# Fitting a nanobody to a homeobox-leucine zipper protein

This site on a homeobox-leucine zipper protein from malvids posed a mixed chemical problem. An extended, positively charged N-terminal arm offered exposed backbone, while a nearby helix placed hydrophobic side chains among polar ones. A nanobody had to accommodate both. All structures were generated by a model, and the effects on binding were predicted from their interfaces rather than measured.

Target: MEKKKRLTSEQLDSLESSFQEEIKLDPDRKMKLARELGLQPRQVAVWFQNRRARWKAKQLERLYDSLKLEFDAVSREKQKLQDEVS

Starting nanobody: QVQLVESGGGLAKPGGSLRLSCVATGTIFGLNILGWYRQAPGKDRELVAEIESFGDTNYADSVKGRFTISRDDAKNAVYLQMSDLKSEDTAVYYCNIFVGDPDDPPGDLYDYWGQGTRVTVSS

This is the structural model for those sequences.
């Protein structure tokens, strides 16, 4: 049996602010947030799981962009050197 | 659409063991919490154990040290290893998936339940 439920925008804003302060969600902090926001602990937990996954994907994207810049710079220098030899 | 199929229930003697399995079919988007709940005759459904996508677990006090939850995401499965069974463990056991959708407007949550598998512990 499936049930869909939606967090309110006020609850979402509070969760986001809490995440910006600290991305790790220990059990005590989970229980405190759940109580403060009128949510079940599992609602807080699954929100944080998804938000951390999005944060980590962004960190990987930044790393990829940095590596791509280095690769492009090396590739241009390689081409320049090849042109000078011929 | 997610469907849950429990198996592994049955009759056990006190001190015995059973292993419950639950396999999900369909597409599960987003990170989730897999769980086992139980309902004894005349009582409300209660959490037995749950496990988050990254492995953190939570157990009801009445089953700590006796039951172990685990998950196998490659098989879309969650398991409950029950040991040192007691008559108080007699109940219908339900598999549960709780899912947050990361790509909808934030905050959509989905709760999926199986039909249950009966566990009876009697001398």
């Amino acid at each position: 049996m499936e049930k869909k439920k939606r967090l309110t925008s006020e609850q979402l804003d509070s969760l986001e602010s809490s995440f910006q302060e600290e991305i790790k969600l220990d059990p005590d902090r989970k229980m405190k947030l759940a109580r403060e926001l009128g949510l079940q602990p599992r609602q807080v937990a699954v929100w944080f799981q998804n938000r951390r996954a999005r944060w980590k994907a962004k960190q990987l994207e930044r790393l990829y962009d940095s590596l791509k810049l280095e690769f492009d710079a090396v590739s241009r220098e390689k081409q320049k050197l090849q042109d000078e030899v011929s | 659409q997610v469907q849950l199929v429990e198996s592994g229930g049955g009759l056990a003697k006190p001190g015995g063991s059973l292993r419950l399995s639950c396999v999900a079919t369909g597409t599960i988007f987003g990170l989730n919490i897999l769980g086992w709940y139980r309902q004894a005759p005349g009582k409300d459904r209660e959490l037995v154990a749950e496990i988050e996508s990254f492995g953190d677990t939570n157990y009801a006090d009445s089953v700590k040290g006796r039951f172990t939850i685990s998950r196998d995401d490659a098989k879309n499965a969650v398991y409950l290893q029950m040991s040192d069974l007691k008559s108080e463990d007699t109940a219908v056991y339900y598999c549960n998936i709780f899912v947050g959708d990361p790509d909808d407007p934030p905050g959509d949550l989905y709760d999926y339940w199986g039909q249950g598998t009966r566990v009876t512990v009697s001398s």

Numbering runs sequentially along each chain, without an antibody scheme. Initially, the binder's CDR3 loop ran along the arm and touched the helix, which CDR1 and CDR2 also reached. Each variant was made from, and compared with, the best design so far, called the working design.

## 1. Positions 52, 98, 100 and 108

E to R at position 52 in CDR2 came with three CDR3 changes: F to L at 98, G to F at 100 and D to K at 108. The variant ranked far worse and could not be placed reliably. D108 had formed salt bridges with the target's K4 and R6, so lysine may have been repelled, although no change was isolated.

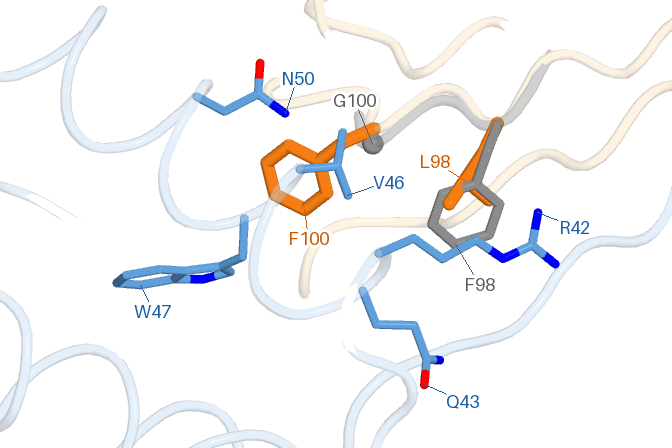
F to L at 98 and G to F at 100, laid onto the earlier pose near R42, Q43, V46, W47 and N50 (old side chains gray, new orange, target blue). These views use one predicted model apiece and draw its polar contacts as dashes; the text goes by what most predictions agree on, which may be fewer bonds.

## 2. Positions 54 and 100

F to Y at position 54 and G to L at 100 were predicted to improve binding, and both entered the working design. Glycine had offered a backbone hydrogen bond to the target's N50, whereas leucine packed against V46, W47 and N50. Covering this largely hydrophobic patch plausibly helped. Position 54, in CDR2, only grazed the target with either residue.

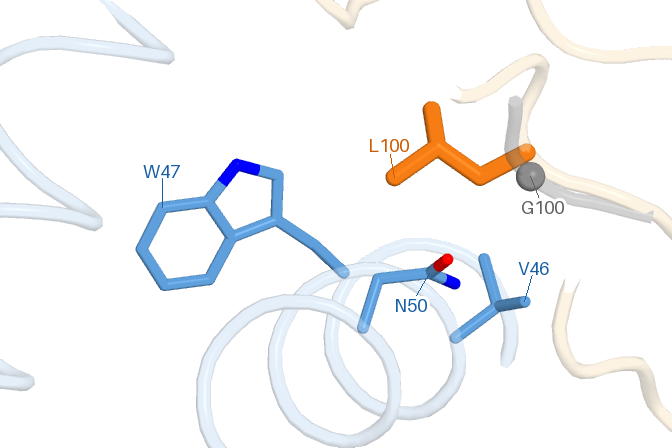
G to L at 100, with the target's V46, W47 and N50.

## 3. Positions 100, 108, 110 and 112

With L to V at position 100, D to N at 108, Y to R at 110 and Y to W at 112, the design was far inferior by the score. No dependable pose emerged. Valine shortened the side chain covering the helix, while asparagine and arginine made CDR3 more positive beside the target's basic arm. Either could have hurt.

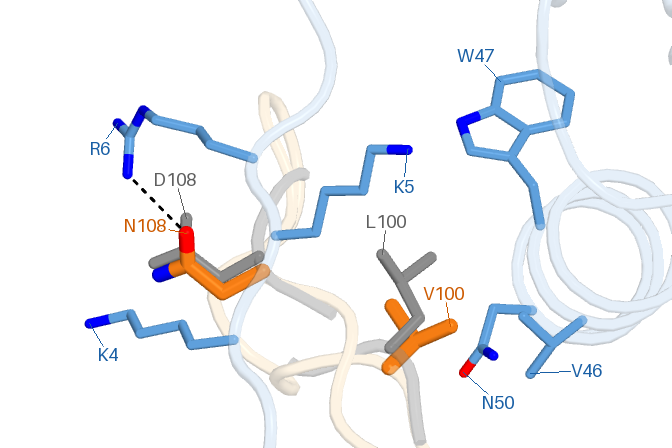
D to N at 108 and L to V at 100, with the target's K4, K5, R6, V46, W47 and N50.

## 4. Positions 107 and 108

G to D at position 107 and D to E at 108 left the ranking about level, so neither was kept. D107 retained the backbone hydrogen bond to the target's L7, added packing on R6 and L12, and formed a salt bridge with R6. E108 preserved the bridges to K4 and R6. Exposed charges pair at the cost of shedding water, which may explain the lack of gain.

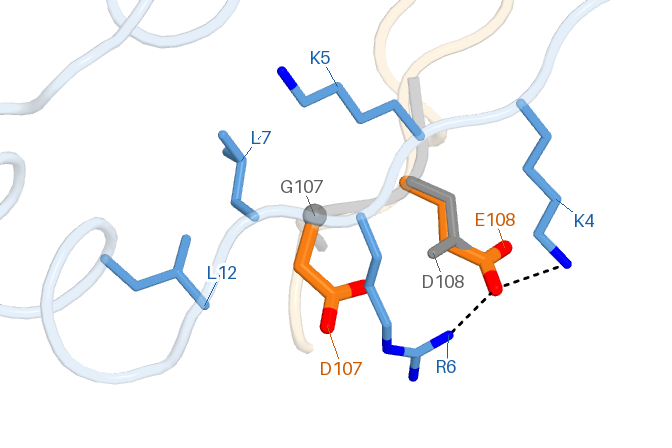
G to D at 107 and D to E at 108, with the target's K4, K5, R6, L7 and L12.

## 5. Positions 33 and 100

I to V at position 33 and L to V at 100 were predicted to impair binding greatly, leaving the pose uncertain. I33, in CDR1, had rested on the target's R42 and V46, and L100 also touched V46. Shortening both perhaps left the helix poorly covered.

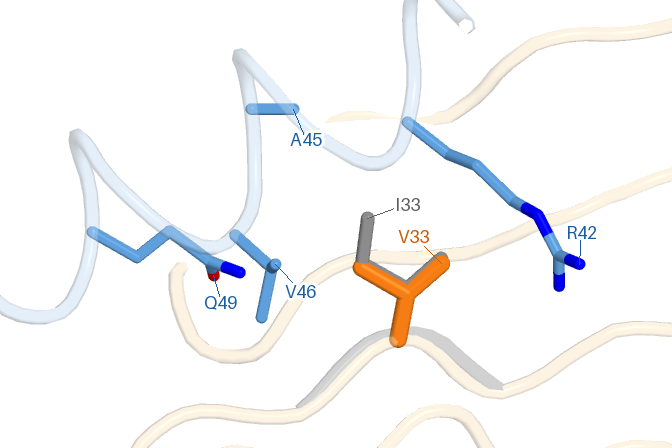
I to V at 33, laid onto the earlier pose near the target's R42, A45, V46 and Q49.

## 6. Positions 96, 100, 106 and 107

A variant combining N to M at position 96, L to T at 100, P to D at 106 and G to M at 107 ranked much worse. Its placement was unresolved. Methionine could not replace N96's hydrogen bond to the target's R42, and threonine offered less hydrophobic surface than leucine, but blame could not be apportioned.

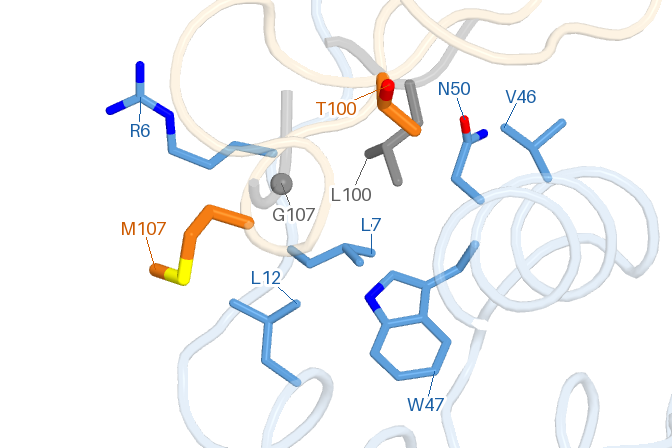
G to M at 107 and L to T at 100, with the target's R6, L7, L12, V46, W47 and N50.

## 7. Positions 52 and 98

After E to Q at position 52 and F to E at 98, the nanobody was predicted to bind more weakly. Position 52 remained peripheral. Like phenylalanine, E98 packed on the target's R42, Q43 and V46, and it added a salt bridge to R42. However, the binder's G107 lost its backbone bond to L7. Burying a charge beside V46 may also have been costly.

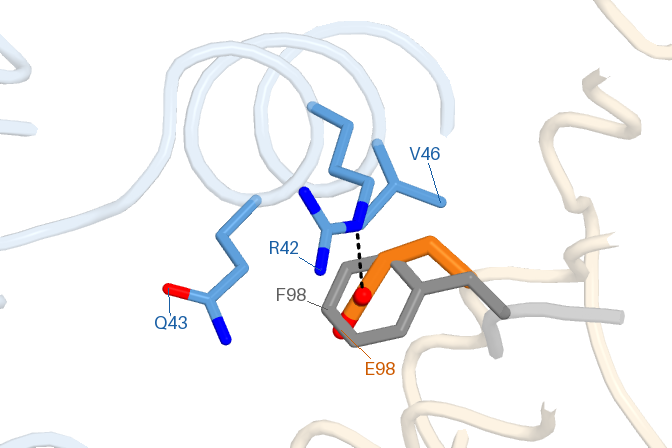
F to E at 98, with the target's R42, Q43 and V46.

## 8. Positions 106 and 112

P to V at position 106 and Y to T at 112 ranked worse. Valine packed on the target's R6, where proline had only brushed L12 and R54. Threonine gave up tyrosine's packing on E2, and the neighboring framework residue W113 lost its backbone bond to M1, suggesting a looser hold on the arm's tip.

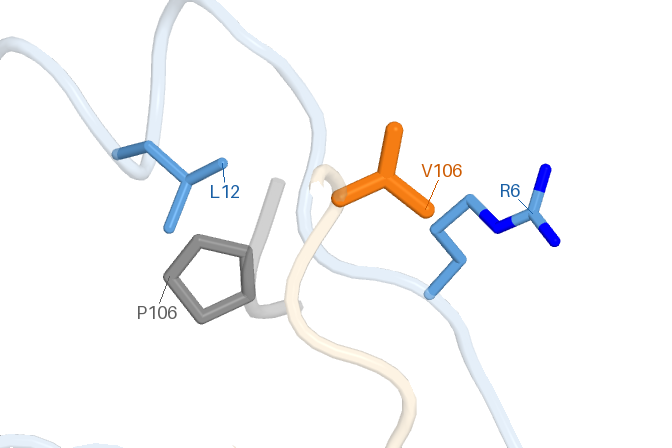
P to V at 106, with the old binder laid onto the new pose near the target's R6 and L12.

## 9. Positions 100 and 110

The pairing of L to I at position 100 with Y to G at 110 was inferior by the score. Isoleucine kept leucine's contacts and also reached the target's L7. Glycine lost tyrosine's packing on E2 and K4, while the binder's D108 released K4 and D111 lost its backbone bond to K3. Flexible glycine probably unsettled the pairing with the arm.

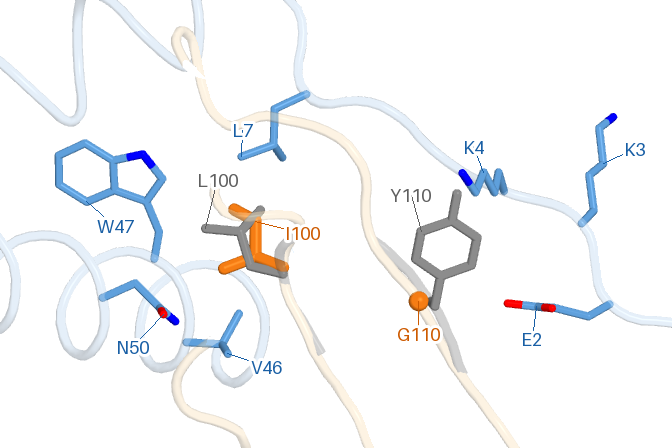
L to I at 100 and Y to G at 110, with the target's E2, K3, K4, L7, V46, W47 and N50.

## 10. Positions 33 and 99

I to V at position 33, now with V to P at 99, was predicted to weaken binding sharply. V33 touched the target's V46 and Q49 instead of R42 and V46, and position 99 stayed marginal. Despite new contacts with W47 and N50, CDR1 lost L31's packing and N32's backbone bond to Q49. Either the shorter side chain or proline's rigidity could have shifted the loops.

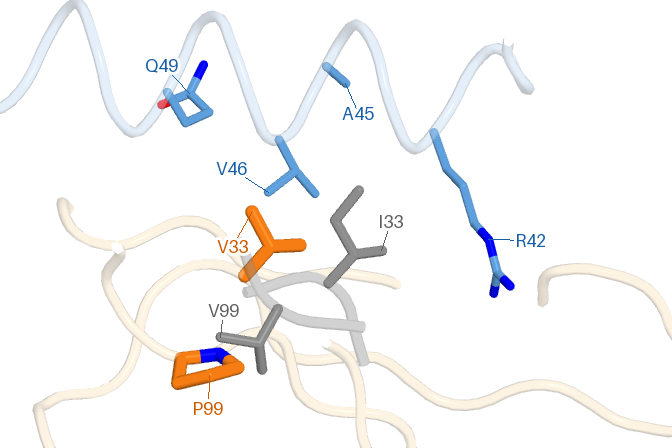
I to V at 33 and V to P at 99, with the target's R42, A45, V46 and Q49.

## 11. Positions 109 and 112

Changing L to Q at position 109 and Y to E at 112 ranked far worse, with no trustworthy pose. L109 had linked the target's arm and helix, bonding to K5's backbone while packing on K5, L7 and Q43. Glutamine may have been too polar there, and glutamate at 112 risked repulsion from the target's E2.

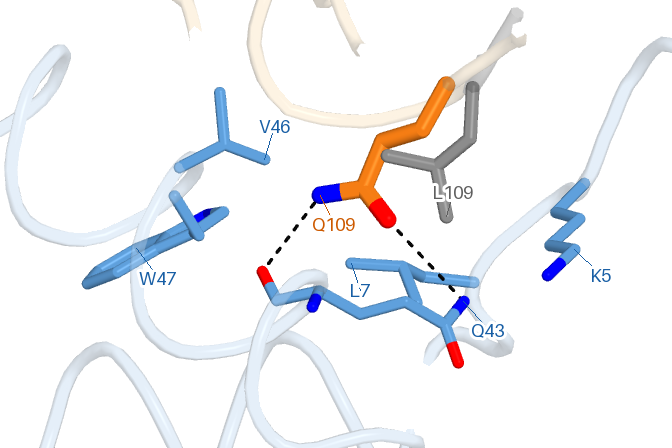
L to Q at 109, with the target's K5, L7, Q43, V46 and W47.

## 12. Positions 98 and 108

F to I at position 98 and D to V at 108 were superior by the score and joined the working design. I98 still packed on the target's R42, Q43 and V46. V108 lay against K4 and R6 without aspartate's salt bridges, so those were dispensable here. Elsewhere, the binder's E50 gained a salt bridge to K30, W113 reached R42, and I33 moved from R42 to A45. Both new residues favor extended backbones, which may have suited CDR3.

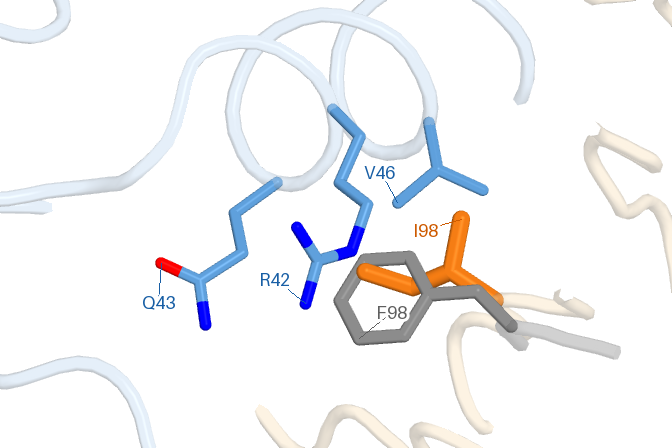
F to I at 98, with the target's R42, Q43 and V46.

## 13. Positions 53, 107, 109 and 111

Together, S to D at position 53, G to H at 107, L to V at 109 and D to N at 111 were predicted to impair binding severely. No convincing pose was found. All four original residues had made backbone hydrogen bonds to the target. Shortening L109 and removing D111's salt bridge with the target's R42 were also possible causes.

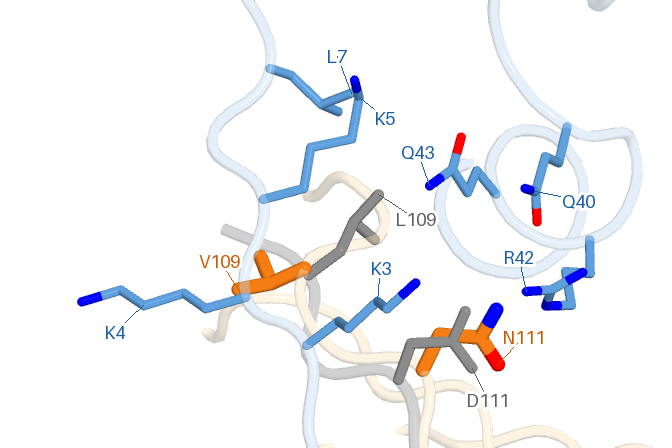
L to V at 109 and D to N at 111, laid onto the earlier pose near the target's K3, K4, K5, L7, Q40, R42 and Q43.

## 14. Positions 52 and 53

The CDR2 changes E to D at position 52 and S to G at 53 ranked far worse. Aspartate packed on the target's Q49 as glutamate had, but glycine lost serine's backbone bond to it. The binder's N32 also lost its bond to Q49, and L31 left N50. Added flexibility may have loosened both loops.

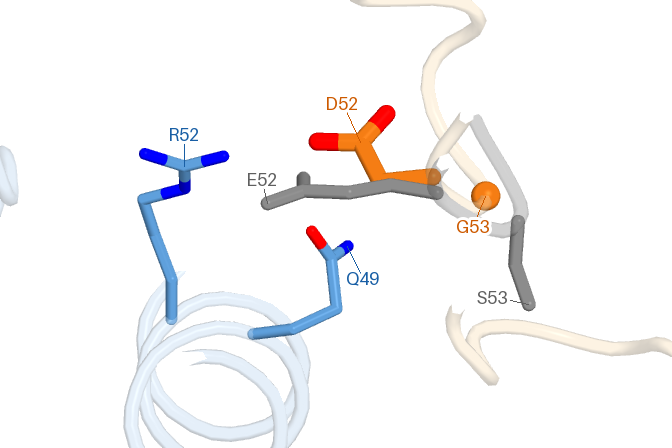
E to D at 52 and S to G at 53, with the target's Q49 and R52.

## 15. Positions 100 and 109

With L to N at position 100 and L to Y at 109, predicted binding was weaker. Tyrosine kept leucine's contacts and added a hydrogen bond to the target's Q43. Asparagine touched only N50, leaving V46 and W47, and the binder's W113 lost its bond to M1. The lost hydrophobic cover seemed the likelier cause.

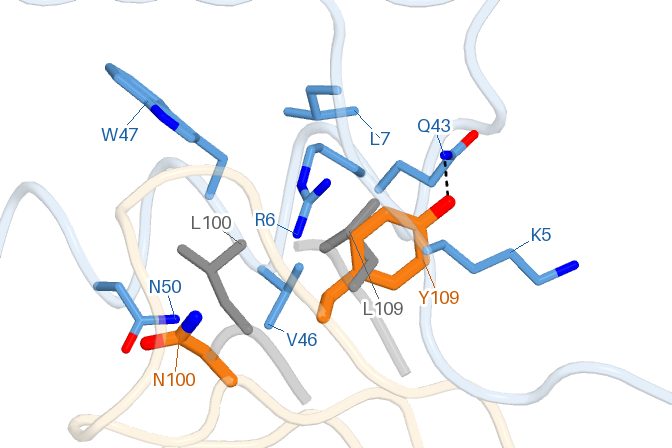
L to N at 100 and L to Y at 109, with the target's K5, R6, L7, Q43, V46, W47 and N50.

## 16. Positions 34, 52, 104 and 106

A variant with L to M at position 34, E to D at 52, D to P at 104 and P to F at 106 was predicted to bind more tightly, and all four were kept. Proline at 106 had merely skimmed the target's L12, whereas F106 packed on R54 and made a backbone hydrogen bond to W47. Aromatic rings suit arginine's flat, charged end, though this change was not isolated. Positions 34 and 104 made no lasting contact. D52 stayed on the target's Q49, now joined by Y54, so aspartate alone was unlikely to explain variant 14.

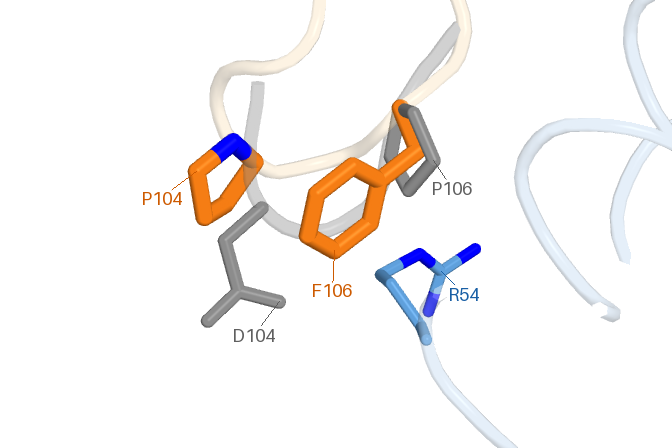
D to P at 104 and P to F at 106, with the target's R54.

## The final design

The best design combined the changes from variants 2, 12 and 16. It ranked far better than the start, with a confidently predicted interface.

Final nanobody: QVQLVESGGGLAKPGGSLRLSCVATGTIFGLNIMGWYRQAPGKDRELVAEIDSYGDTNYADSVKGRFTISRDDAKNAVYLQMSDLKSEDTAVYYCNIIVLDPDPPFGVLYDYWGQGTRVTVSS

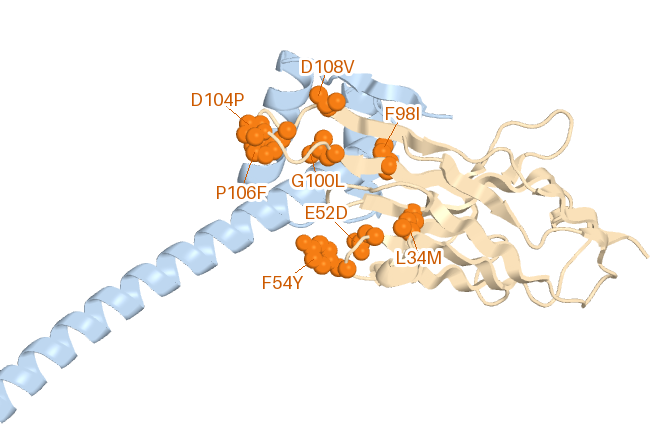
The final complex, with the target pale blue, the binder pale orange and side chains differing from the start as orange spheres.

## What this target wants

Along the target's arm, the predictions favor backbone pairing from binder positions 107, 109, 111 and 113, supported by leucine at 109 and tyrosines at 110 and 112. Valine can serve at 108, while aspartate at 111 pairs with the target's R42.

On the helix, they favor hydrophobic cover: isoleucines at 33 and 98 and leucine at 100 around the target's V46, with phenylalanine at 106 against R54. The binder's N32 and S53 hold Q49 through their backbones, and E50 pairs with K30.

Because changes always came in groups, the cautions are tentative. The predictions discourage shorter or polar residues at 100, valine at 33, glycine at 53 or 110, glutamate at 98, and added positive charge facing the arm.